Nanobody mutants against yeast YDL144C

The target was the uncharacterized Saccharomyces cerevisiae protein YDL144C: MSRILVIGAGGVGVITALSLWLKKESDVSLVVRSDYDRVLKHGYTIESCDYGRLEGWRPHHIYSSVEDAASAADNQGYNYIVVTTKNIIDGPVNSRVSNIIRPVLEKNKELHGPQLTTHILLVQNGIDIEKEIWAEFPREQYRYTVLSGIQLIGSTKIGSGHISQVGQDHLSCGAFDPQDAAAIQAANDFVRMYSNEGQNFVEFDPRVRYSRWKKLLYNAAINTSTALVGLDVPRCLEFGVNKKSTEIEVFHPAMREIIAIAASEGIIIEEEFITMFTEITRKKVFKPSMCVDCEKGQLMELEVILGNPIRIAKRNGVATPTLSILYNLLVLVQAKLKERKGLLKFDEKTATLVDE

The starting nanobody, numbered sequentially along its chain, was: EVQLVESGGGLVKPGGSLRLSCAASGFTFSSYAAAWFRQAPGKEREFVSAISSGGRTVYADSVKGRFTISRDNAKNSLYLQMNSLRAEDTAVYYCAAKYPKTYDWGQYDYWGQGTLVTVSS

In silico complex, binder last:
């Protein structure tokens, strides 16, 4: 029976834990931070279009921190670490994925040495998100694989211990390294453990980097633009000059730049996806996730969605005039959010940042 | 032994045309994505164009409409037709190839030695 630690107890993390728990093939642990006491006493109330209504639900184990999960007296090591948190690499150092998972990797190594391979599943947006893991955990010292989860789900925490899922769960899971047989096997095993008799849709992804670059067309052009202006997609399209300028002058150029960057990395994305992604939410009056995060006063996944592709473009000599404008304006929005959270201080007497 | 060998570079006047070739050997070229990069003196290498194993193409904005990438899998060859050449197109042009399923650390697997294109009056 696989031992699985799910990190992040937002709408995605809780539904991920529930799906694994319902399959009855896994020992499921969930890290629950601010809601820990509430969930310990009362469990979750879950209203799911896929799984129905549950009251008082808990996975097999809950912890208030990753450190507590790793140091628990009955911890026998985790086969899977599933990271569902937002990936804010320009945020606090302790919020970096490598720092979040380190206590578990160290404990697994202490308990089992090389006999336990740890499967790290990143259910996060963006590209190059696996590179931090490779850089921080040398393969001669740690036994692990890195897996990609691309999840499309409408699941939200609507109160302490209360989850509402109104969009069907769709997960694509694959290996970042398509030549790593152990990673491929672990991804297929996770697909099996996550699948719930047609109640959700889960599939193995044989081309993880292609899939992530393709999704980036939407994230880098539309999530970013909506977050910058605080509008849903239909409003962005209808409010444009002649109802055309947003798609012609902003969305399409940004998507073409992403296609060129991906091609400079050897990943060829079909141009018809520009039209497909422009149209997929044209008639859906709700805000993409980055826009919602910004309006809630939460930090955005800015670097993994825009910063990383721009850095690749600079290295490969690809021009990004549209993406660079979006990025530099959103850096200011992110700084504003950081200032409101106390993560950045501006001295108004000197008109300068206070050095950290 | 894997090789990519570029040819067809030379001196050409502004507004002129030139066709570059890249001969591939030592691997199954038809299964690879292929690309052209260029590097002007004192500058970083820049992306020019790519073509998938199935023939889909991508161009940098600076060359779109002027350059055409193509491939002939029967001859294991990659081509770049360059029209309406400008002084800023002066560079060493490199052929590159990538197997699509190789782990993508962001680099092409094989590179040629380059061919010099000079656009000058």
């Amino acid at each position: 029976m696989s031992r699985i630690l799910v990190i992040g107890a937002g709408g995605v993390g809780v539904i991920t834990a529930l799906s694994l728990w319902l399959k009855k093939e896994s020992d499921v642990s969930l890290v629950v931070r601010s809601d820990y006491d509430r969930v310990l006493k009362h469990g979750y109330t879950i209203e799911s279009c896929d799984y129905g209504r549950l009251e008082g639900w808990r996975p097999h184990h809950i912890y208030s921190s990753v450190e507590d999960a790793a140091s628990a007296a009955d911890n026998q090591g985790y086969n899977y670490i599933v990271v569902t948190t937002k990936n804010i690499i320009d945020g606090p150092v302790n919020s970096r994925v490598s720092n979040i998972i380190r206590p578990v990797l160290e404990k697994n190594k202490e308990l089992h040495g090389p006999q336990l391979t740890t499967h790290i599943l990143l259910v996060q947006n963006g590209i190059d998100i696996e590179k931090e893991i490779w850089a921080e955990f040398p393969r001669e010292q740690y036994r692990y694989t890195v897996l990609s989860g691309i999840q499309l789900i409408g699941s939200t925490k609507i109160g302490s211990g209360h989850i509402s899922q109104v969009g069907q769960d769709h997960l694509s899971c694959g290996a970042f390294d398509p030549q790593d047989a152990a990673a491929i096997q672990a991804a297929n095993d996770f697909v099996r453990m996550y699948s719930n008799e047609g109640q959700n849709f889960v599939e193995f992804d044989p081309r993880v980097r292609y899939s992530r670059w393709k999704k980036l067309l939407y994230n880098a052009a539309i999530n970013t633009s909506t977050a910058l202006v605080g509008l849903d997609v239909p409003r962005c399209l209808e409010f444009g000059v002649n109802k055309k300028s947003t798609e012609i002058e902003v969305f399409h150029p940004a998507m073409r730049e992403i296609i060129a960057i991906a091609a400079s990395e050897g990943i060829i994305i079909e141009e018809e996806f520009i039209t497909m992604f422009t149209e997929i939410t044209r008639k859906k009056v709700f805000k993409p996730s980055m826009c919602v995060d910004c309006e809630k006063g939460q930090l955005m996944e800015l670097e993994v969605i825009l910063g990383n592709p721009i850095r690749i473009a600079k290295r490969n000599g690809v021009a990004t005039p549209t993406l660079s404008i979006l990025y530099n304006l959103l850096v200011l929005v992110q700084a504003k959010l950081k200032e409101r959270k106390g993560l950045l201080k501006f001295d108004e007497k000197t008109a300068t940042l206070v050095d950290e | 032994e894997v090789q990519l060998v570029e040819s067809g570079g030379g001196l050409v006047k502004p507004g002129g045309s030139l066709r570059l070739s890249c001969a591939a050997s030592g691997f199954t070229f038809s299964s690879y994505a292929a690309a052209w990069f260029r590097q002007a003196p004192g500058k970083e290498r820049e992306f020019v164009s790519a073509i998938s194993s199935g023939g889909r193409t991508v161009y940098a904005d600076s060359v779109k409409g002027r350059f055409t990438i193509s491939r002939d899998n029967a001859k294991n060859s990659l081509y770049l037709q360059m029209n309406s050449l400008r002084a800023e197109d002066t560079a060493v042009y490199y052929c590159a190839a990538k197997y699509p399923k190789t782990y993508d650390w962001g680099q092409y697997d094989y590179w040629g030695q380059g061919t010099l294109v000079t656009v000058s009056s």

All structures and binding effects described here were predicted by computer, not measured in a laboratory.

With D104N and Q107E in the binder's CDR3, predicted binding came out stronger than for the starting design. Neither position held a lasting contact with the target before or after, so the contacts did not explain the gain. This mutant became the reference.

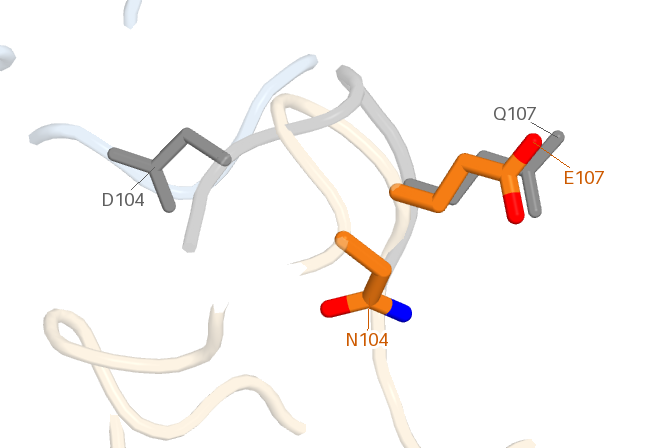
D104N and Q107E, with the old binder overlaid on the new pose and no target residue near enough to draw; close-ups show old side chains in gray, new ones in orange and target residues in blue. These views use one predicted model apiece and draw its polar contacts as dashes; the description keeps to bonds found in a majority of the models.

With S52L and T102L introduced, the modelled affinity fell sharply. S52 in CDR2 had rested against target I268, and T102 in CDR3 had grazed target Q179. The mutant could not be placed reliably, perhaps because a leucine was too bulky at one site. The reference stood.

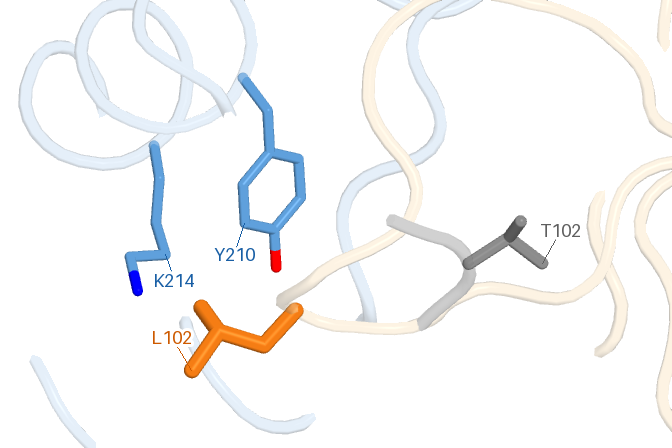
T102L near target Y210 and K214, with the old binder overlaid on the new pose.

Introducing R56N and G106R left the expected affinity about the same, and neither was kept. In CDR2, R56 had formed salt bridges with target E270 and E272; asparagine still lay against E270 and hydrogen-bonded to it, which may have compensated. R106 found no stable partner, while binder E107 moved against target S264 and the like-charged E265.

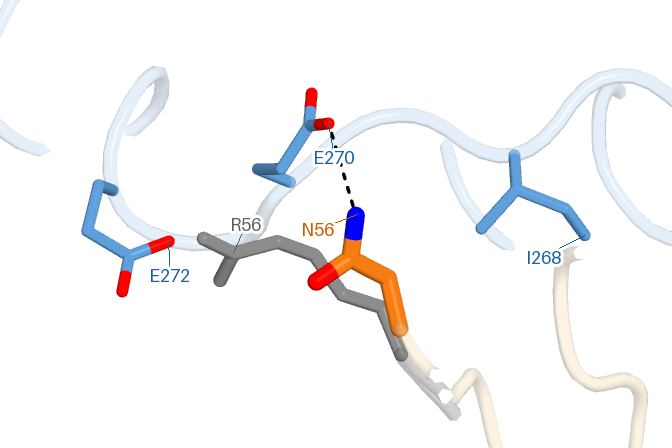
R56N with target I268, E270 and E272.

With K101R and E107Q in CDR3, computed binding came out about equal to the reference, which was retained. Lysine and arginine at 101 both only brushed the target around P178, and Q107 just reached target E265 and R315. Binder Y103 gained a hydrogen bond to target W134, possibly offset by binder K64 approaching the positive target R256.

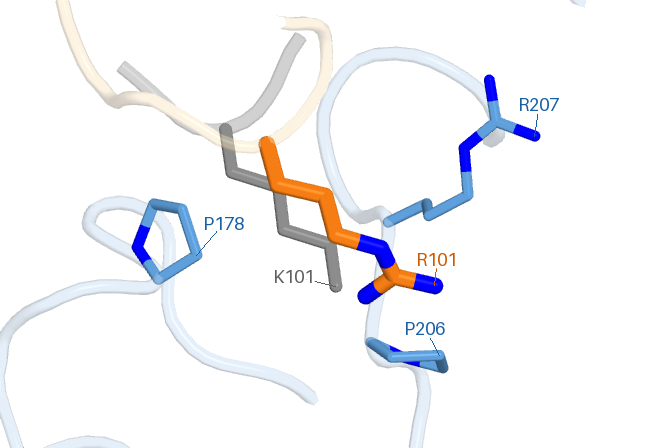
K101R with target P178, P206 and R207.

With W105E and E107Q introduced, the predicted affinity rose greatly, and both were carried forward. W105 in CDR3 had only skimmed target E130, W134, R209 and E265, whereas glutamate formed a salt bridge with target K131. Q107 settled against target E265, where a neutral amide should fit more easily than an acid. E107Q had brought no gain alongside K101R, which pointed toward W105E or the combination.

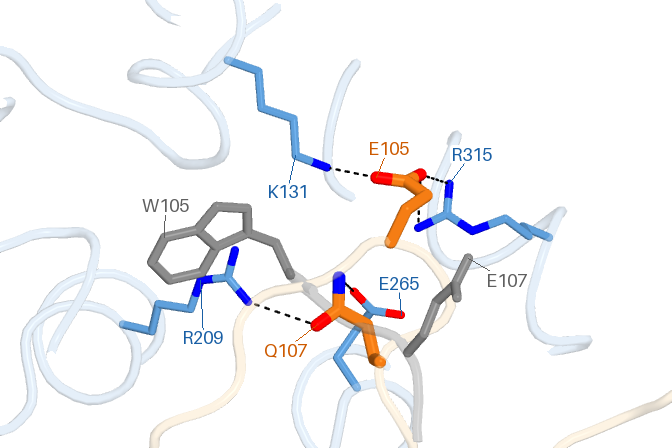
W105E and E107Q with target K131, R209, E265 and R315, the old binder overlaid on the new pose.

Introducing R56K and V58M into CDR2 lowered the modelled affinity severely, and both were dropped. R56 had paired with target E272, and V58 had sat against I259, A260 and A263 on a target helix. No trustworthy pose emerged; a long methionine may have fitted that small hydrophobic patch poorly.

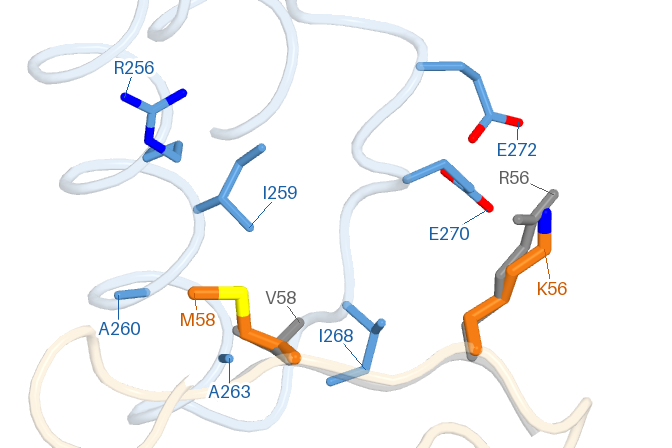
V58M and R56K with target I259, A260, A263, E270 and E272.

With K101Y and E105W, predicted binding came out far weaker than for the reference, which stayed in place. The replacements removed the glutamate that had paired with target K131 and put a ring where lysine had grazed target P178 and Q179. The new pose was too uncertain to show which change mattered.

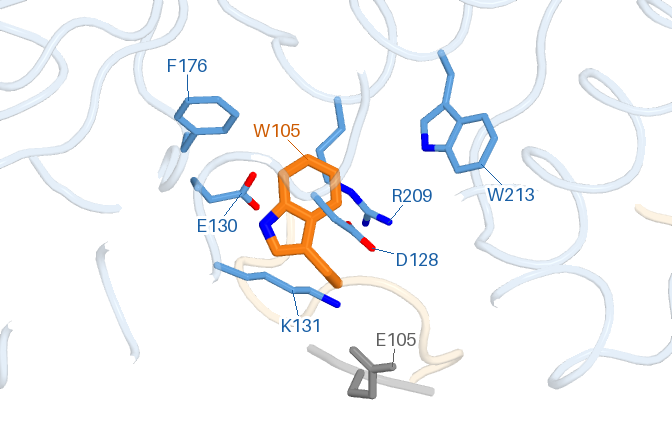
E105W with target E130, K131, F176, R209 and W213, the old binder overlaid on the new pose.

With S31D and E105R introduced, the computed affinity rose slightly, giving a new reference. Position 31 in CDR1 had no persistent contact in either form. R105 gave up the salt bridge and only brushed target K131. The contacts did not account for the gain, but it suggested that the bridge was dispensable.

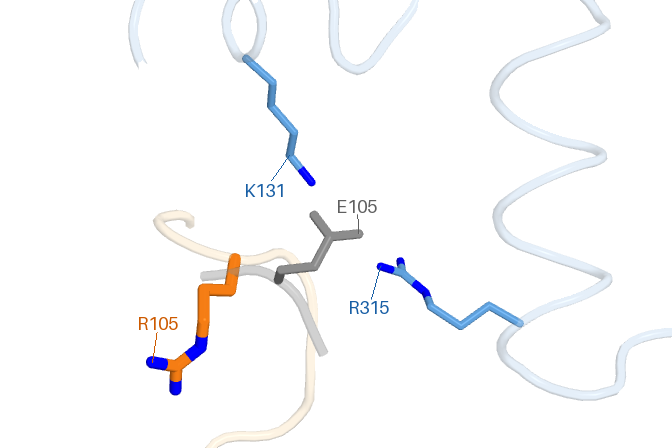
E105R with target K131 and R315.

Introducing A33Y, R56S, Y103I and G106L lowered the expected affinity greatly, and none was kept. Y33 in CDR1 reached target I268, but S56 lost the salt bridge to target E272. In CDR3, I103 lay against target D177 and P178 without tyrosine's contact to R209, L106 found no partner, and Y108 lost its packing against target S264. These losses apparently outweighed the additions, including a salt bridge from binder K64 to target E271.

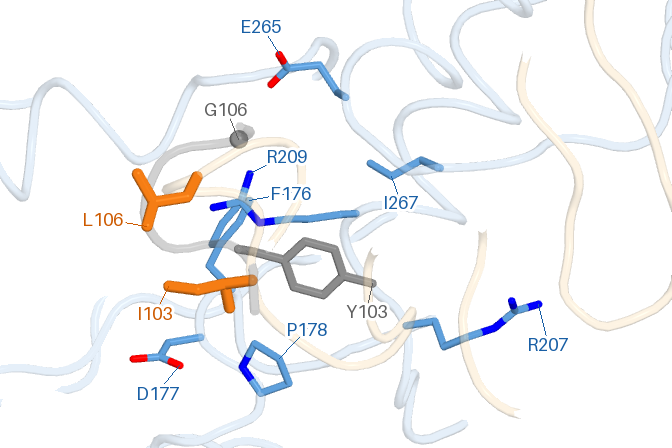
Y103I and G106L with target D177, P178, R209 and E265.

With A50L, V58W, K98N, R105Y and Q107N, modelled binding came out far weaker, leaving the reference unchanged. A50 and V58 in CDR2 had faced the patch around target A263, K98 had lain against target G266, and R105 and Q107 had made only glancing contacts. Crowding at the patch was plausible, but five replacements and an unreliable pose left the cause open.

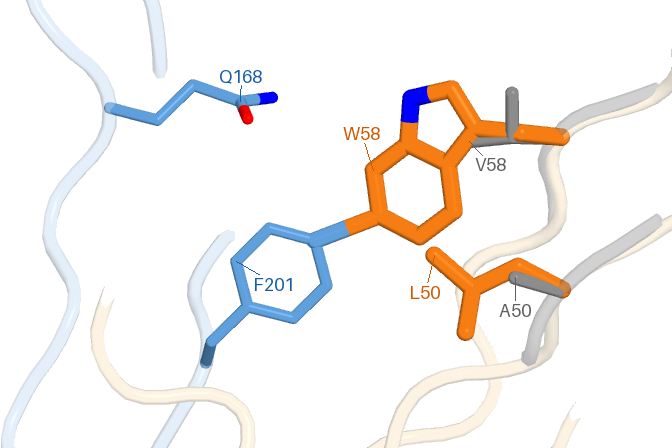
V58W and A50L with target Q168 and F201, the old binder overlaid on the new pose.

With D61E, Y99N, N104R, R105W and Y108W introduced, the predicted affinity rose, and all five entered the reference. W105 now packed against target W134, an aromatic contact that arginine had lacked. W108 covered target S264, E265 and G266 as tyrosine had, but hydrogen-bonded to the backbone of S264 instead of A263 and G266. Framework position 61 and CDR3 positions 99 and 104 had no lasting contacts before or after. Elsewhere, binder A50, K64 and T102 engaged target A263, E271 and Q179, respectively, while binder K98 left target G266. Tryptophan at 105 had fared poorly earlier, so its value probably depended on the surrounding loop.

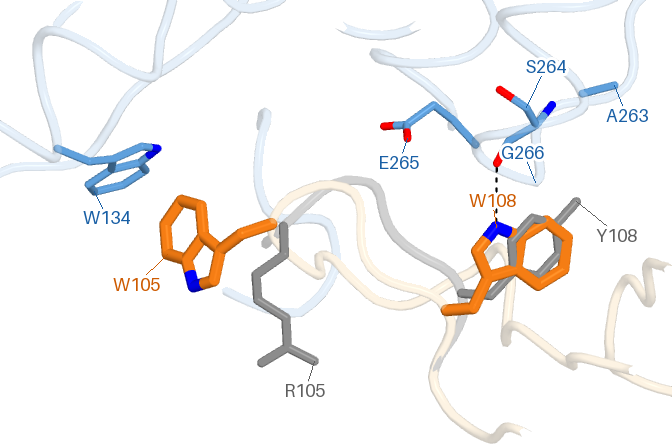
Y108W and R105W with target W134, A263, S264, E265 and G266.

Introducing A50F and V58W lowered the computed affinity steeply, and the mutant was set aside. Both small binder residues had touched target A263, with V58 also meeting target I259 and I268. There was no dependable pose, consistent with two large rings overfilling a close-fitting surface.

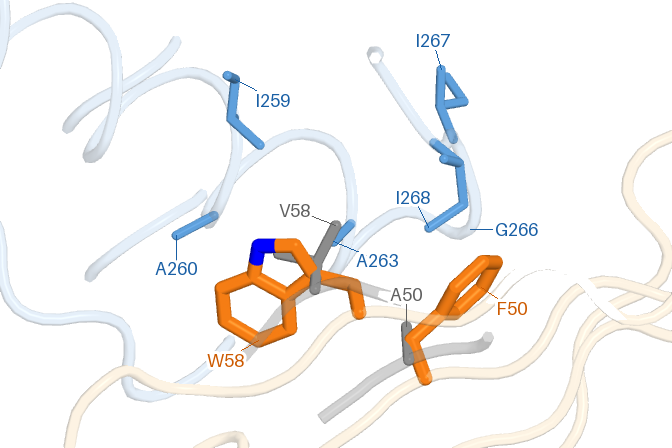
V58W and A50F with target I259, A260, A263 and I268.

With I51F and Y103M, predicted binding came out far weaker, and the reference was retained. I51 in CDR2 had only grazed target I268. Y103, however, had hydrogen-bonded to target E130 and W134 while nestling among F176, D177, P178 and R209. Methionine lacks both the ring and the hydroxyl, but the pose was uncertain and the bulkier F51 could also have been responsible.

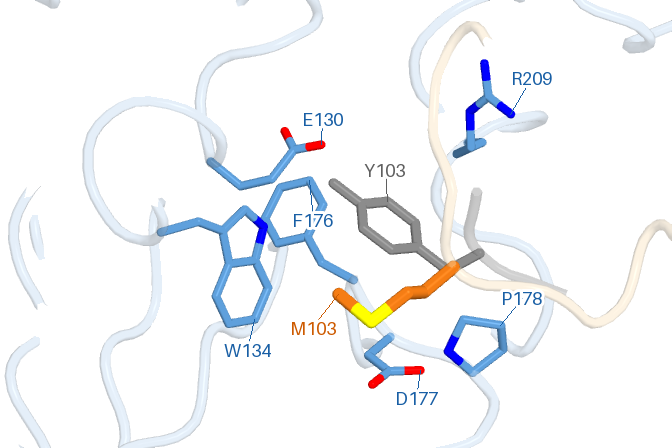
Y103M with target E130, W134, F176, D177, P178 and R209.

With A33V and R104K introduced, the modelled affinity rose, and this mutant became the reference. A33 in CDR1 had scarcely reached target G266; valine packed against both G266 and I268, plausibly filling a small hydrophobic gap. K104 brushed target R209, where arginine had made no stable contact. Binder W105 gained a hydrogen bond to target E130, and the G106 backbone gained one to target E265, although binder A50 drew away from target A263.

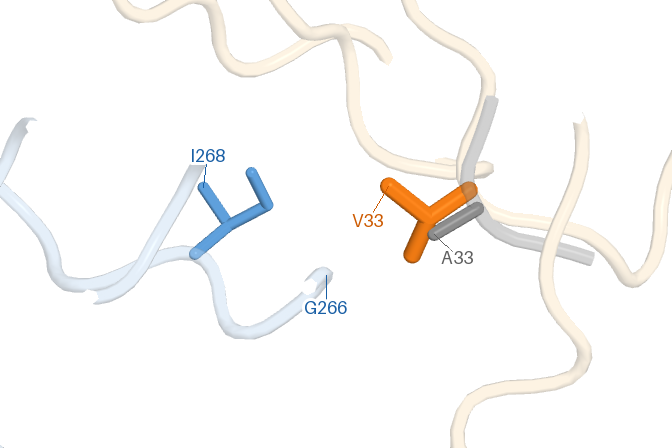
A33V with target G266 and I268.

Introducing R56K, Y103L and W105D kept the expected affinity about level, and the reference was not replaced. K56 preserved the salt bridge to target E270 but not E272. L103 lost the hydrogen bonds to target E130 and W134, yet held target R209 through packing and a backbone hydrogen bond. D105 traded tryptophan's contacts for a salt bridge with R209, at the cost of lying near the acidic E130. The new bonds to R209 may have balanced the losses.

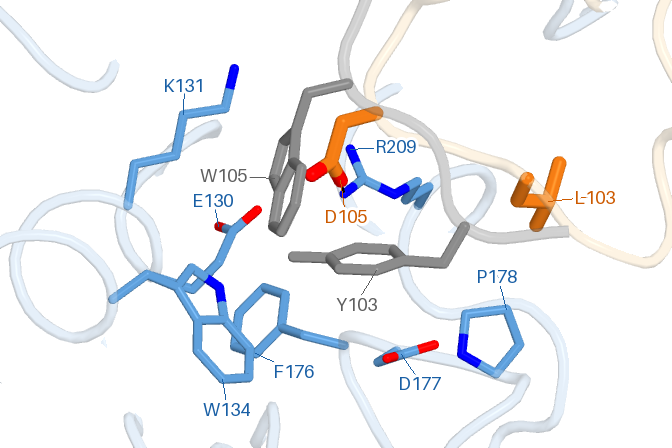
Y103L and W105D with target E130, K131, W134, P178 and R209.

With V33L, W105V and W108R, computed binding came out far weaker than for the reference, and all three were discarded. L33 kept valine's partners, but V105 left target E130, K131 and W134 for E265, and R108 lost tryptophan's hold on target S264 through G266. Binder S52 and Y103 also lost contacts. Removing the two CDR3 rings seemed the likelier cause.

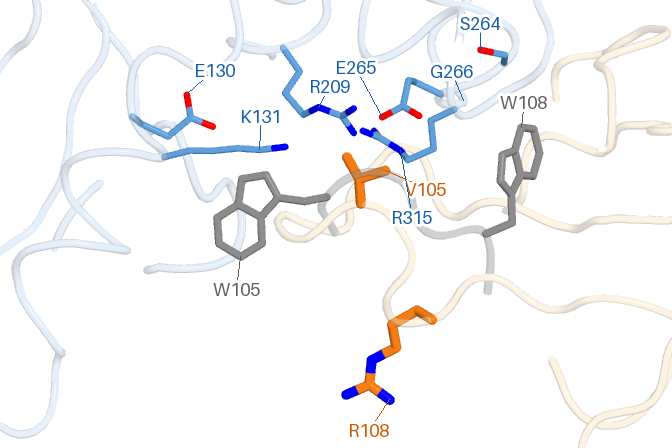
W105V and W108R with target E130, K131, S264, E265 and G266.

With V33A and V58I introduced, the predicted affinity fell, and the reference stood. A33 lost target I268 and merely grazed G266, supporting a role for valine there. I58 stayed on the hydrophobic patch but exchanged target A260 for E271, and the hydrogen bonds from binder W105 and G106 disappeared. Either replacement could have contributed.

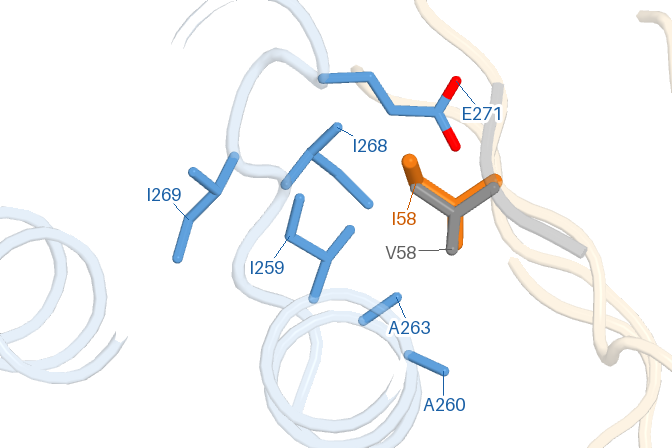
V58I with target I259, A260, A263, I268 and E271.

The best design was the reference established by A33V and R104K. It differed from the start by S31D, A33V, D61E, Y99N, D104K and Y108W, and was predicted to bind far better, with a confidently modelled interface.

Its sequence was: EVQLVESGGGLVKPGGSLRLSCAASGFTFSDYVAAWFRQAPGKEREFVSAISSGGRTVYAESVKGRFTISRDNAKNSLYLQMNSLRAEDTAVYYCAAKNPKTYKWGQWDYWGQGTLVTVSS

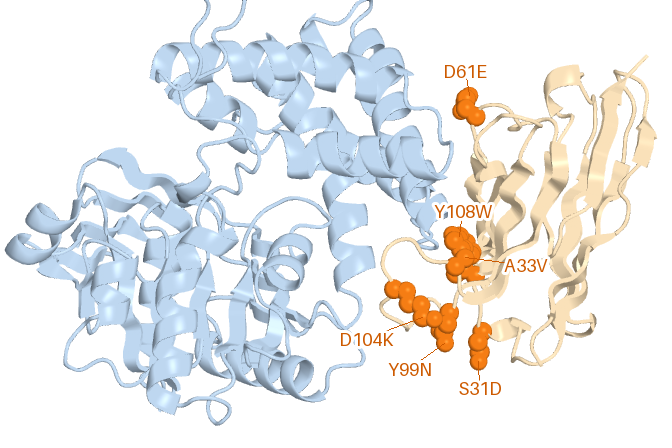
The whole final complex, with the target pale blue, the binder pale orange and side chains that differ from the start as orange spheres.

Overall, the predictions favored a close fit over the target stretch from I259 to I268, using compact binder residues: valine at 33 and 58, alanine at 50 and serine at 52. Framework F37 and F47 and a CDR3 aromatic at 108, tryptophan in the best design, covered the area around target S264. Binder R56 and K64 complemented the acidic target run from E270 to E272, although lysine or asparagine at 56 appeared tolerable.

Around target E130, W134, P178 and R209, the predictions favored binder Y103 and W105, whose rings offered both packing and hydrogen bonds. Leucine with aspartate did about as well, and the preference at 105 shifted with context. The changes to avoid were added bulk at binder positions 50, 52 or 58 and the joint loss of the rings at 105 and 108. Because every mutant carried several replacements, these preferences remained inferences.